# Designing a minibinder against an HMA domain

The target was an HMA domain-containing protein from Actinomycetota, possibly just one domain of it.

Target sequence: MTTSTFTVSGMTCGHCVSSVREEVSEIPGVTTVEVDLPTGLLTVTAATPVDSEAVSRAVKEAGYAVTASS

Starting binder: SPENAAEEERDGVRIVVILNPVLGRVPIRWRPEGERARYLFVPAPAGLSDEEILDIVERGAEENEDLSRYISPEEVRRMLERALQ

All structures and binding outcomes here were computed, not measured.

## The binder's sheet and flanking loops

The first mutant combined N to Y at position 4, V to Q at 16, N to I at 20 and Y to S at 39, and was predicted to be unfavorable. It had no reliable placement on the target. Binder N4 had made no steady contact, but V16 had rested on target H15, N20 had hydrogen-bonded to the target G10 backbone, and Y39 had covered target S19, E23 and A62. Serine was probably too small to replace that ring, though no replacement was isolated.

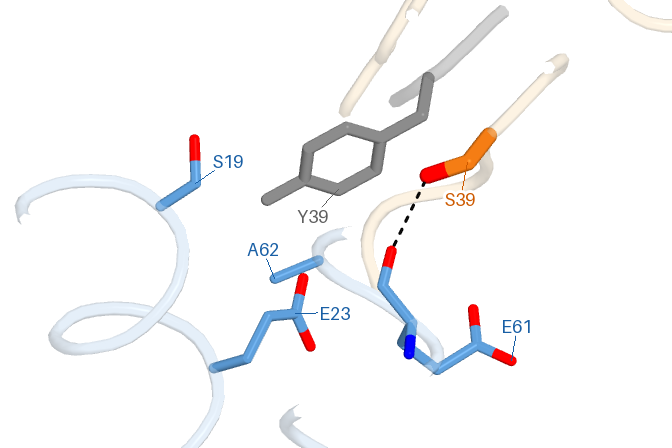
Y to S at position 39, with the old side chain gray, the new one orange and target S19, E23, E61 and A62 blue. Here and below, any dashes link polar atoms that lie close in one sampled model; a bond that most other predictions lack is treated as absent in the text.

Following R to Q at position 29, the complex showed impaired predicted binding. From strand 3, the arginine had hydrogen-bonded to target S19 and the H15 backbone and formed a salt bridge with E22. Shorter, neutral glutamine presumably could not span that network, and the binder's placement became uncertain.

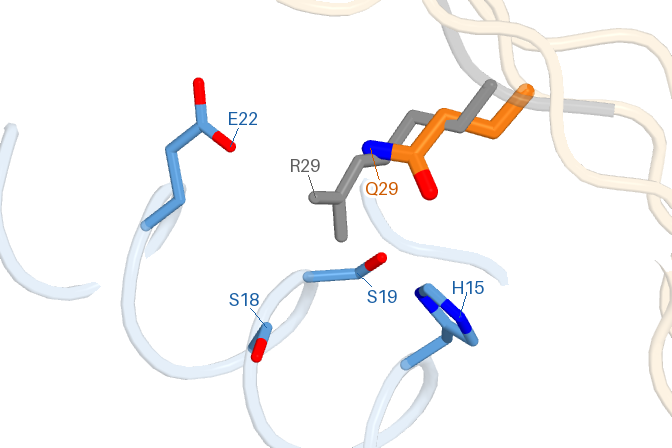
R to Q at position 29, with target H15, S18, S19 and E22.

With E to D at position 3, the complex was modelled as about as stable as before. This loop residue traded a hydrogen bond to the target G14 backbone for contact with C13, apparently an even exchange. The starting design remained the running best.

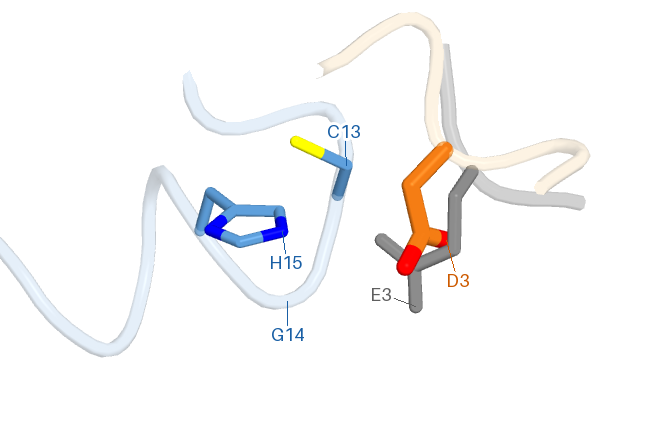
E to D at position 3, with target C13, G14 and H15.

For A to V at position 37, the computed verdict was an impaired binder. The loop alanine had only grazed target E22 and E23. Branched valine may have crowded those acids or strained the loop, but no dependable complex emerged to show which.

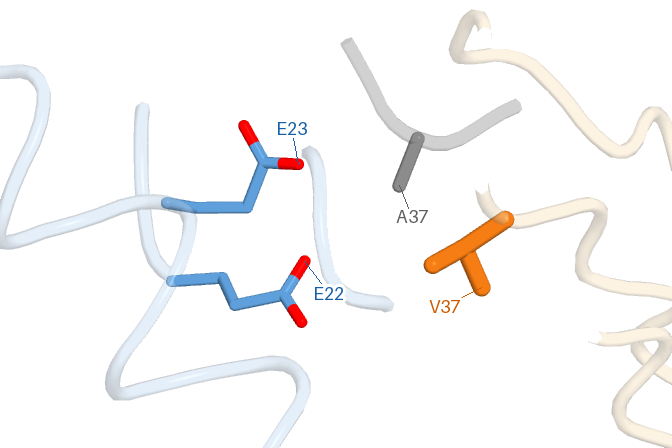
A to V at position 37, overlaid on the earlier pose beside target E22 and E23.

The binder with E to I at position 3, E to M at 7, I to M at 18 and R to Y at 36 was expected to bind less avidly than the running best. Its position on the target was unresolved. Binder I18 had leaned on target H15, and R36 on target E26, so a more flexible side chain and a lost positive charge were both plausible costs.

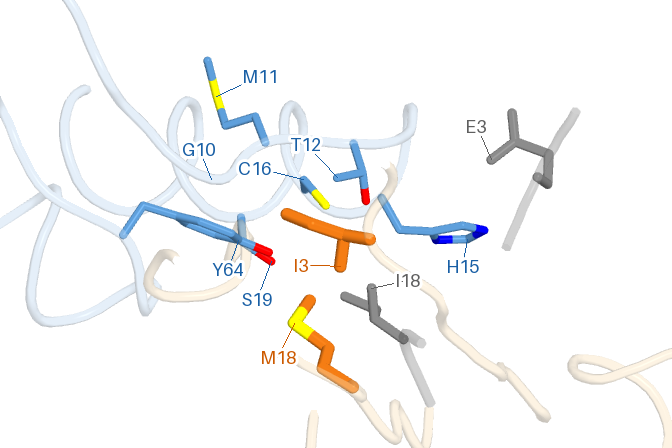
I to M at position 18 and E to I at 3, overlaid on the earlier pose near target T12, H15 and C16.

E to I at position 3, E to S at 7, N to D at 20 and R to L at 29 were computed as a probable impairment. No trustworthy arrangement resulted. Binder E3 and R29 had both hydrogen-bonded to the target backbone, which hydrocarbon side chains cannot do. The result agreed with the earlier loss of R29 alone.

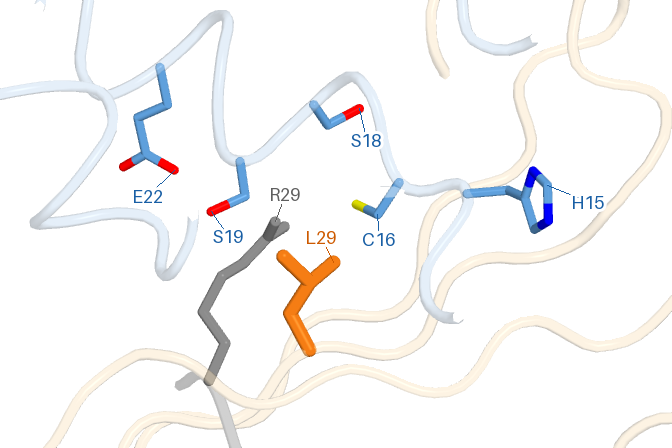
R to L at position 29, with target H15, S18, S19 and E22.

A to L at position 5, E to Y at 7, N to L at 20 and R to Y at 36 were unfavorable in the prediction. On strand 1, binder A5 had sat against target H15 while E7 brushed it. Larger residues may have crowded that histidine, and L20 lacked the amide that had probably bonded to target G10. The new contacts could not be established.

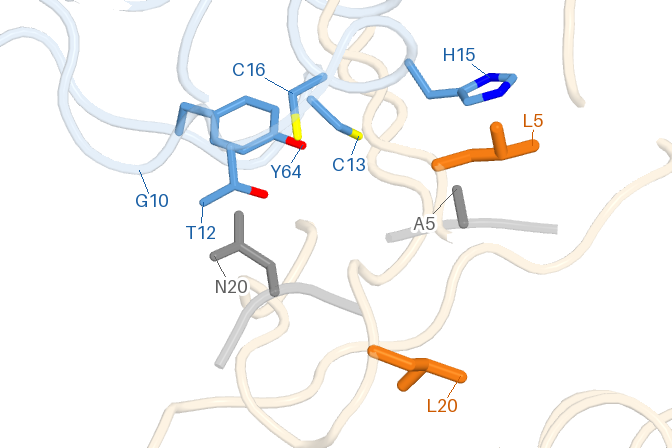
N to L at position 20 and A to L at 5, overlaid on the earlier pose near target G10, T12 and H15.

After R to S at position 31, modelled binding was impaired. This strand 3 arginine had formed a salt bridge with target E22, which small, neutral serine could not supply. The mutant found no convincing pose, suggesting that the charge pair helped to locate the binder.

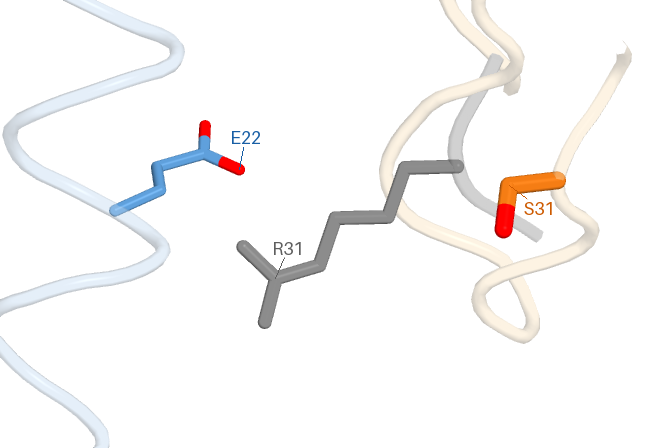
R to S at position 31, overlaid on the earlier pose beside target E22.

Once the binder acquired I to L at position 18, L to V at 19, L to I at 23 and R to L at 31, the complex was predicted to be less stable. Its geometry was uncertain. Three replacements reshaped hydrophobic side chains near target H15, T12 and Y64, while the fourth again removed a salt-bridge partner of target E22 and might have sufficed alone.

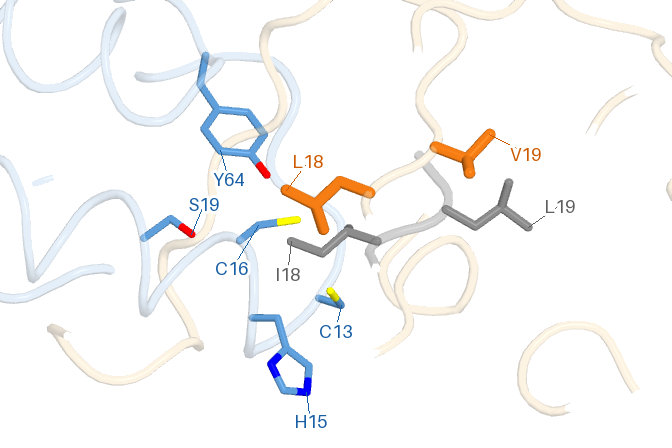
I to L at position 18 and L to V at 19, overlaid on the earlier pose near target C13, H15 and C16.

The mutant with E to M at position 7, N to R at 20, R to E at 25 and R to H at 31 also drew a predicted verdict of impaired binding. It could not be placed reliably. The replacements put at risk the bonds from binder N20 and R25 to the backbones of target G10 and G63, along with the bridge to target E22. The starting design still stood.

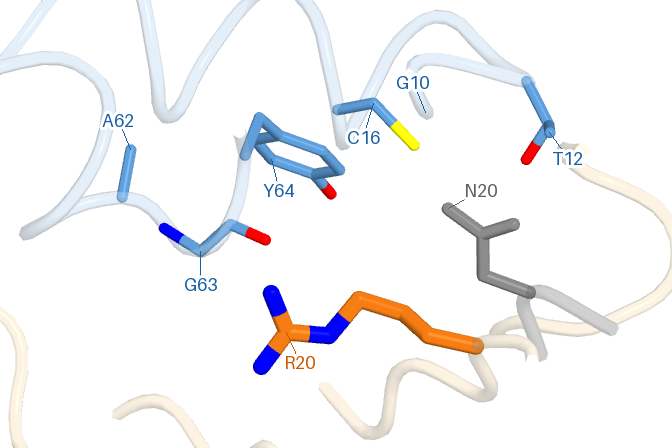
N to R at position 20, overlaid on the earlier pose near target G10, T12 and Y64.

## Around the target loops at T12 and G63

The binder with P to H at position 27 was expected to bind far more avidly, and became the running best. Proline had made no steady target contact, whereas histidine lay against target G63 and Y64 and hydrogen-bonded to Y64. Removing proline, which lacks a backbone NH, may also have made strand 3 more regular.

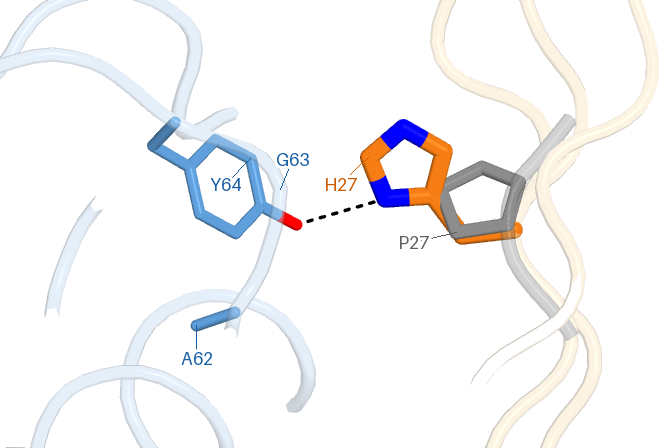
P to H at position 27, with target A62, G63 and Y64.

E to R at position 3 with V to A at 22 was computed as a probable large impairment. Binder E3 by then only skimmed target C13 and H15, and arginine made no steady contact. Loop residue V22 had nestled against target T12, which alanine scarcely reached. Either the lost packing or the charge reversal could have been responsible.

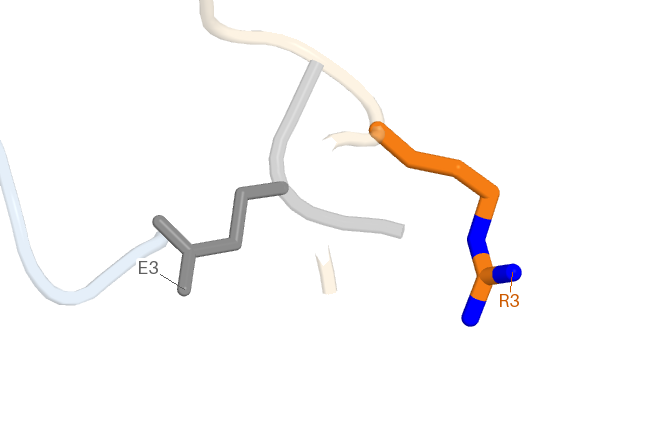
E to R at position 3, with the old binder overlaid on the new pose and no target residue close enough to draw.

I to V at position 15 with F to H at 41 was predicted to be favorable, and both were carried forward. Position 15 had no steady target contact before or after. On strand 4, F41 had rested on target A62 and G63; histidine kept the G63 contact and hydrogen-bonded to the backbones of E61 and G63. A polar ring plausibly suited that exposed backbone, although it was not tested alone. Binder R29 gained a bond to the target H15 backbone but lost its S19 packing and E22 salt bridge, and binder H27 lost its bond to target Y64.

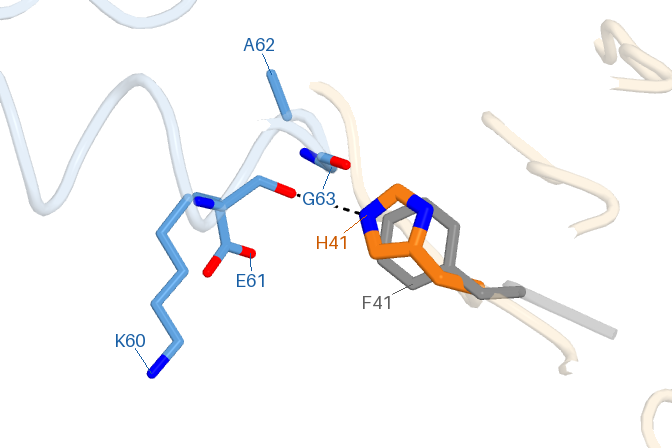
F to H at position 41, with target K60, E61, A62 and G63.

Following R to Q at position 14, I to V at 18, I to V at 56 and L to A at 80, the complex showed improved predicted binding, and all four were kept. Only position 18, on strand 2, steadily touched the target, where valine met C13 as well as H15. Binder R29 also gained a hydrogen bond to target S18. The smaller valine may have let the sheet settle closer, but the other replacements could have acted through the fold.

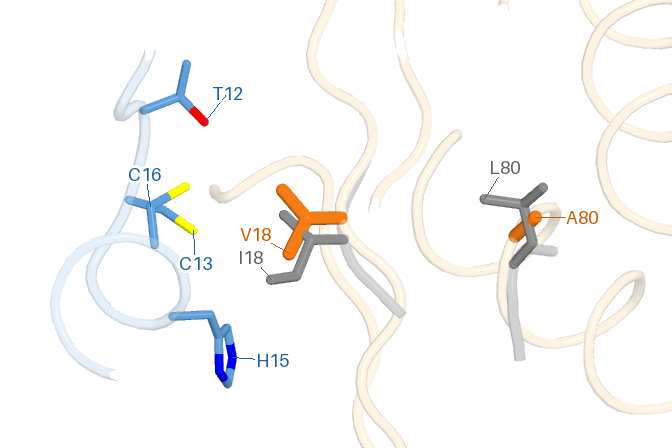
I to V at position 18 and L to A at 80, with target T12, C13, H15 and C16.

## Across the target's helices and adjoining loops

With E to S at position 3, R to K at 29, R to D at 36 and H to L at 41, the modelled complex was far less stable than the running best. K29 kept a bond to target S19 and paired with E22, but lost the bonds to H15 and S18. Binder R36 had formed a salt bridge with target E23, whereas D36 brought a like charge near target E26. L41 still touched target G63 but made neither backbone bond. New hydrogen bonds from binder R25 and H27 apparently did not compensate.

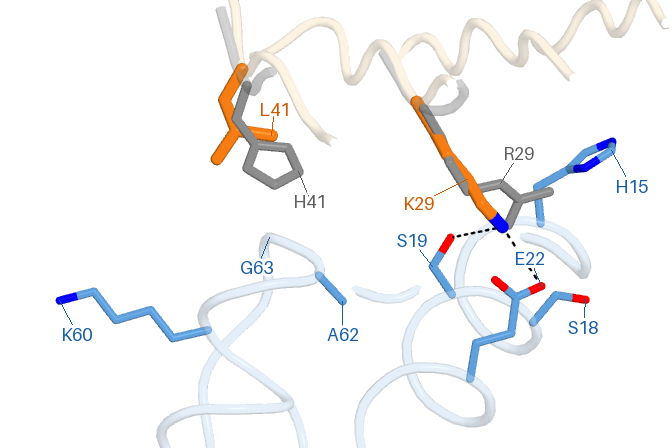
R to K at position 29 and H to L at 41, with target H15, S18, S19, E22 and G63.

For V to A at position 18 with L to R at 23, the computed verdict was a greatly impaired binder. No credible docking remained. Alanine probably fell short of target C13 and H15, while arginine put a charge where the loop leucine had fitted against target G10 and Y64.

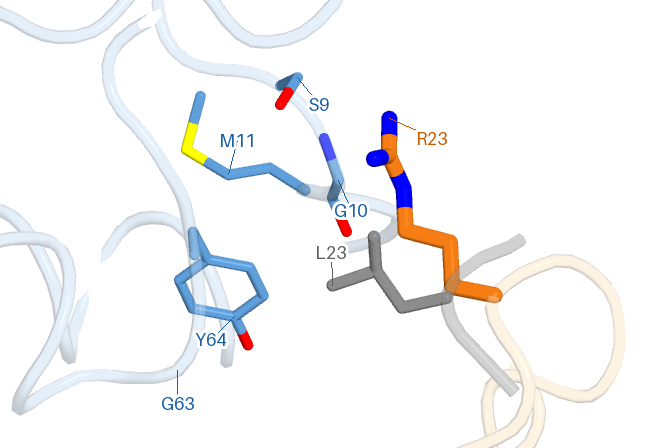
L to R at position 23, overlaid on the earlier pose near target G10, G63 and Y64.

The binder with Q to T at position 14, H to E at 27, H to F at 41 and D to R at 50 was expected to bind far less avidly than the running best. Positions 14 and 50 made no steady target contact. E27 hydrogen-bonded to target Y64 but no longer covered G63, and F41 could not bond to the target backbone. Binder R29 swapped its bond to target S18 for one to Y64. The losses around G63 may have outweighed the contacts gained.

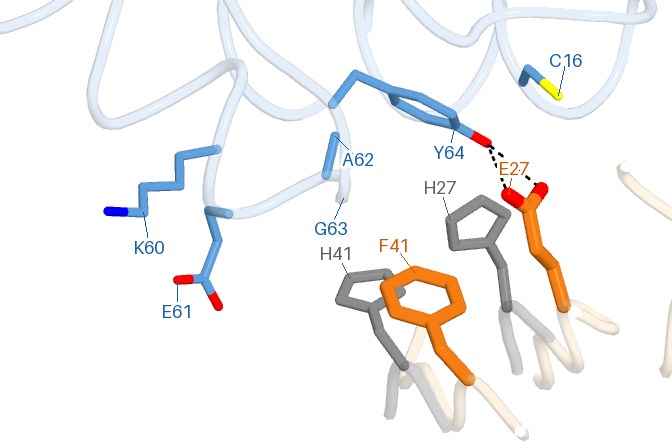
H to F at position 41 and H to E at 27, with target E61, A62, G63 and Y64.

A to L at position 5, V to T at 16, V to P at 22 and R to Y at 36 were modelled as a probable large impairment, with no well-defined complex. Binder V16 and V22 had offered nonpolar surfaces to target H15 and T12. Threonine added polarity, proline may have reshaped the loop, and tyrosine could not keep the salt bridge to target E23.

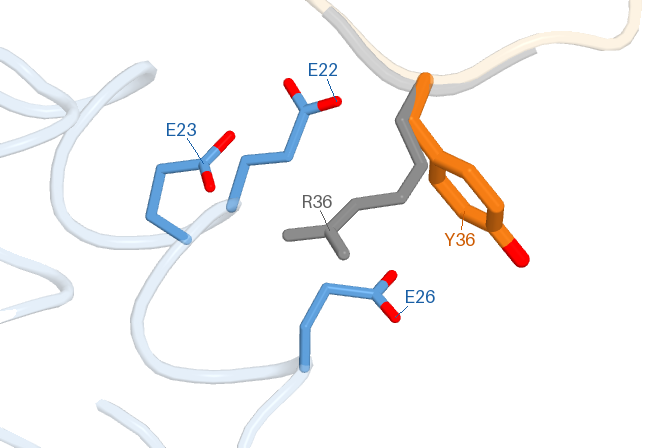
R to Y at position 36, overlaid on the earlier pose beside target E22, E23 and E26.

## The whole interface

The best design carried Q14, V15, V18, H27, H41, V56 and A80, and was predicted to bind far better than the start, with a confidently modelled interface.

Final binder: SPENAAEEERDGVQVVVVLNPVLGRVHIRWRPEGERARYLHVPAPAGLSDEEILDVVERGAEENEDLSRYISPEEVRRMAERALQ

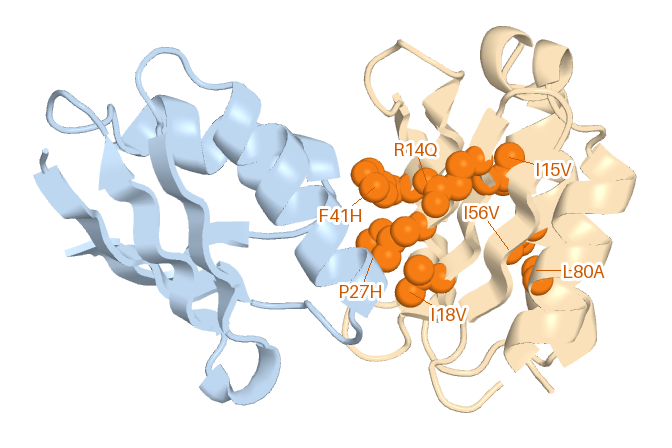
The final complex, with the target pale blue, the binder pale orange and side chains that differ from the start as orange spheres.

The predictions favored polar rings beside target E61 to Y64: histidine at binder position 27, the only gain traced to a single replacement, and probably also at 41. Along the target's S18 to E26 stretch, they favored R29 for hydrogen bonds, R31 and R36 for salt bridges to E22 and E23, a small A37 and a broad Y39. Around target G10 to H15, they favored modest hydrophobic residues (binder V16, V18, V22 and L23), with N20 bonding to the backbone. Several of these preferences rested only on combined mutants.

The predictions disfavored removing arginine at binder position 29 or 31 and putting valine at 37. Combined mutants also argued against an acid at 36, a charge at 23, alanine at 18 or 22, and a purely hydrophobic residue at 41.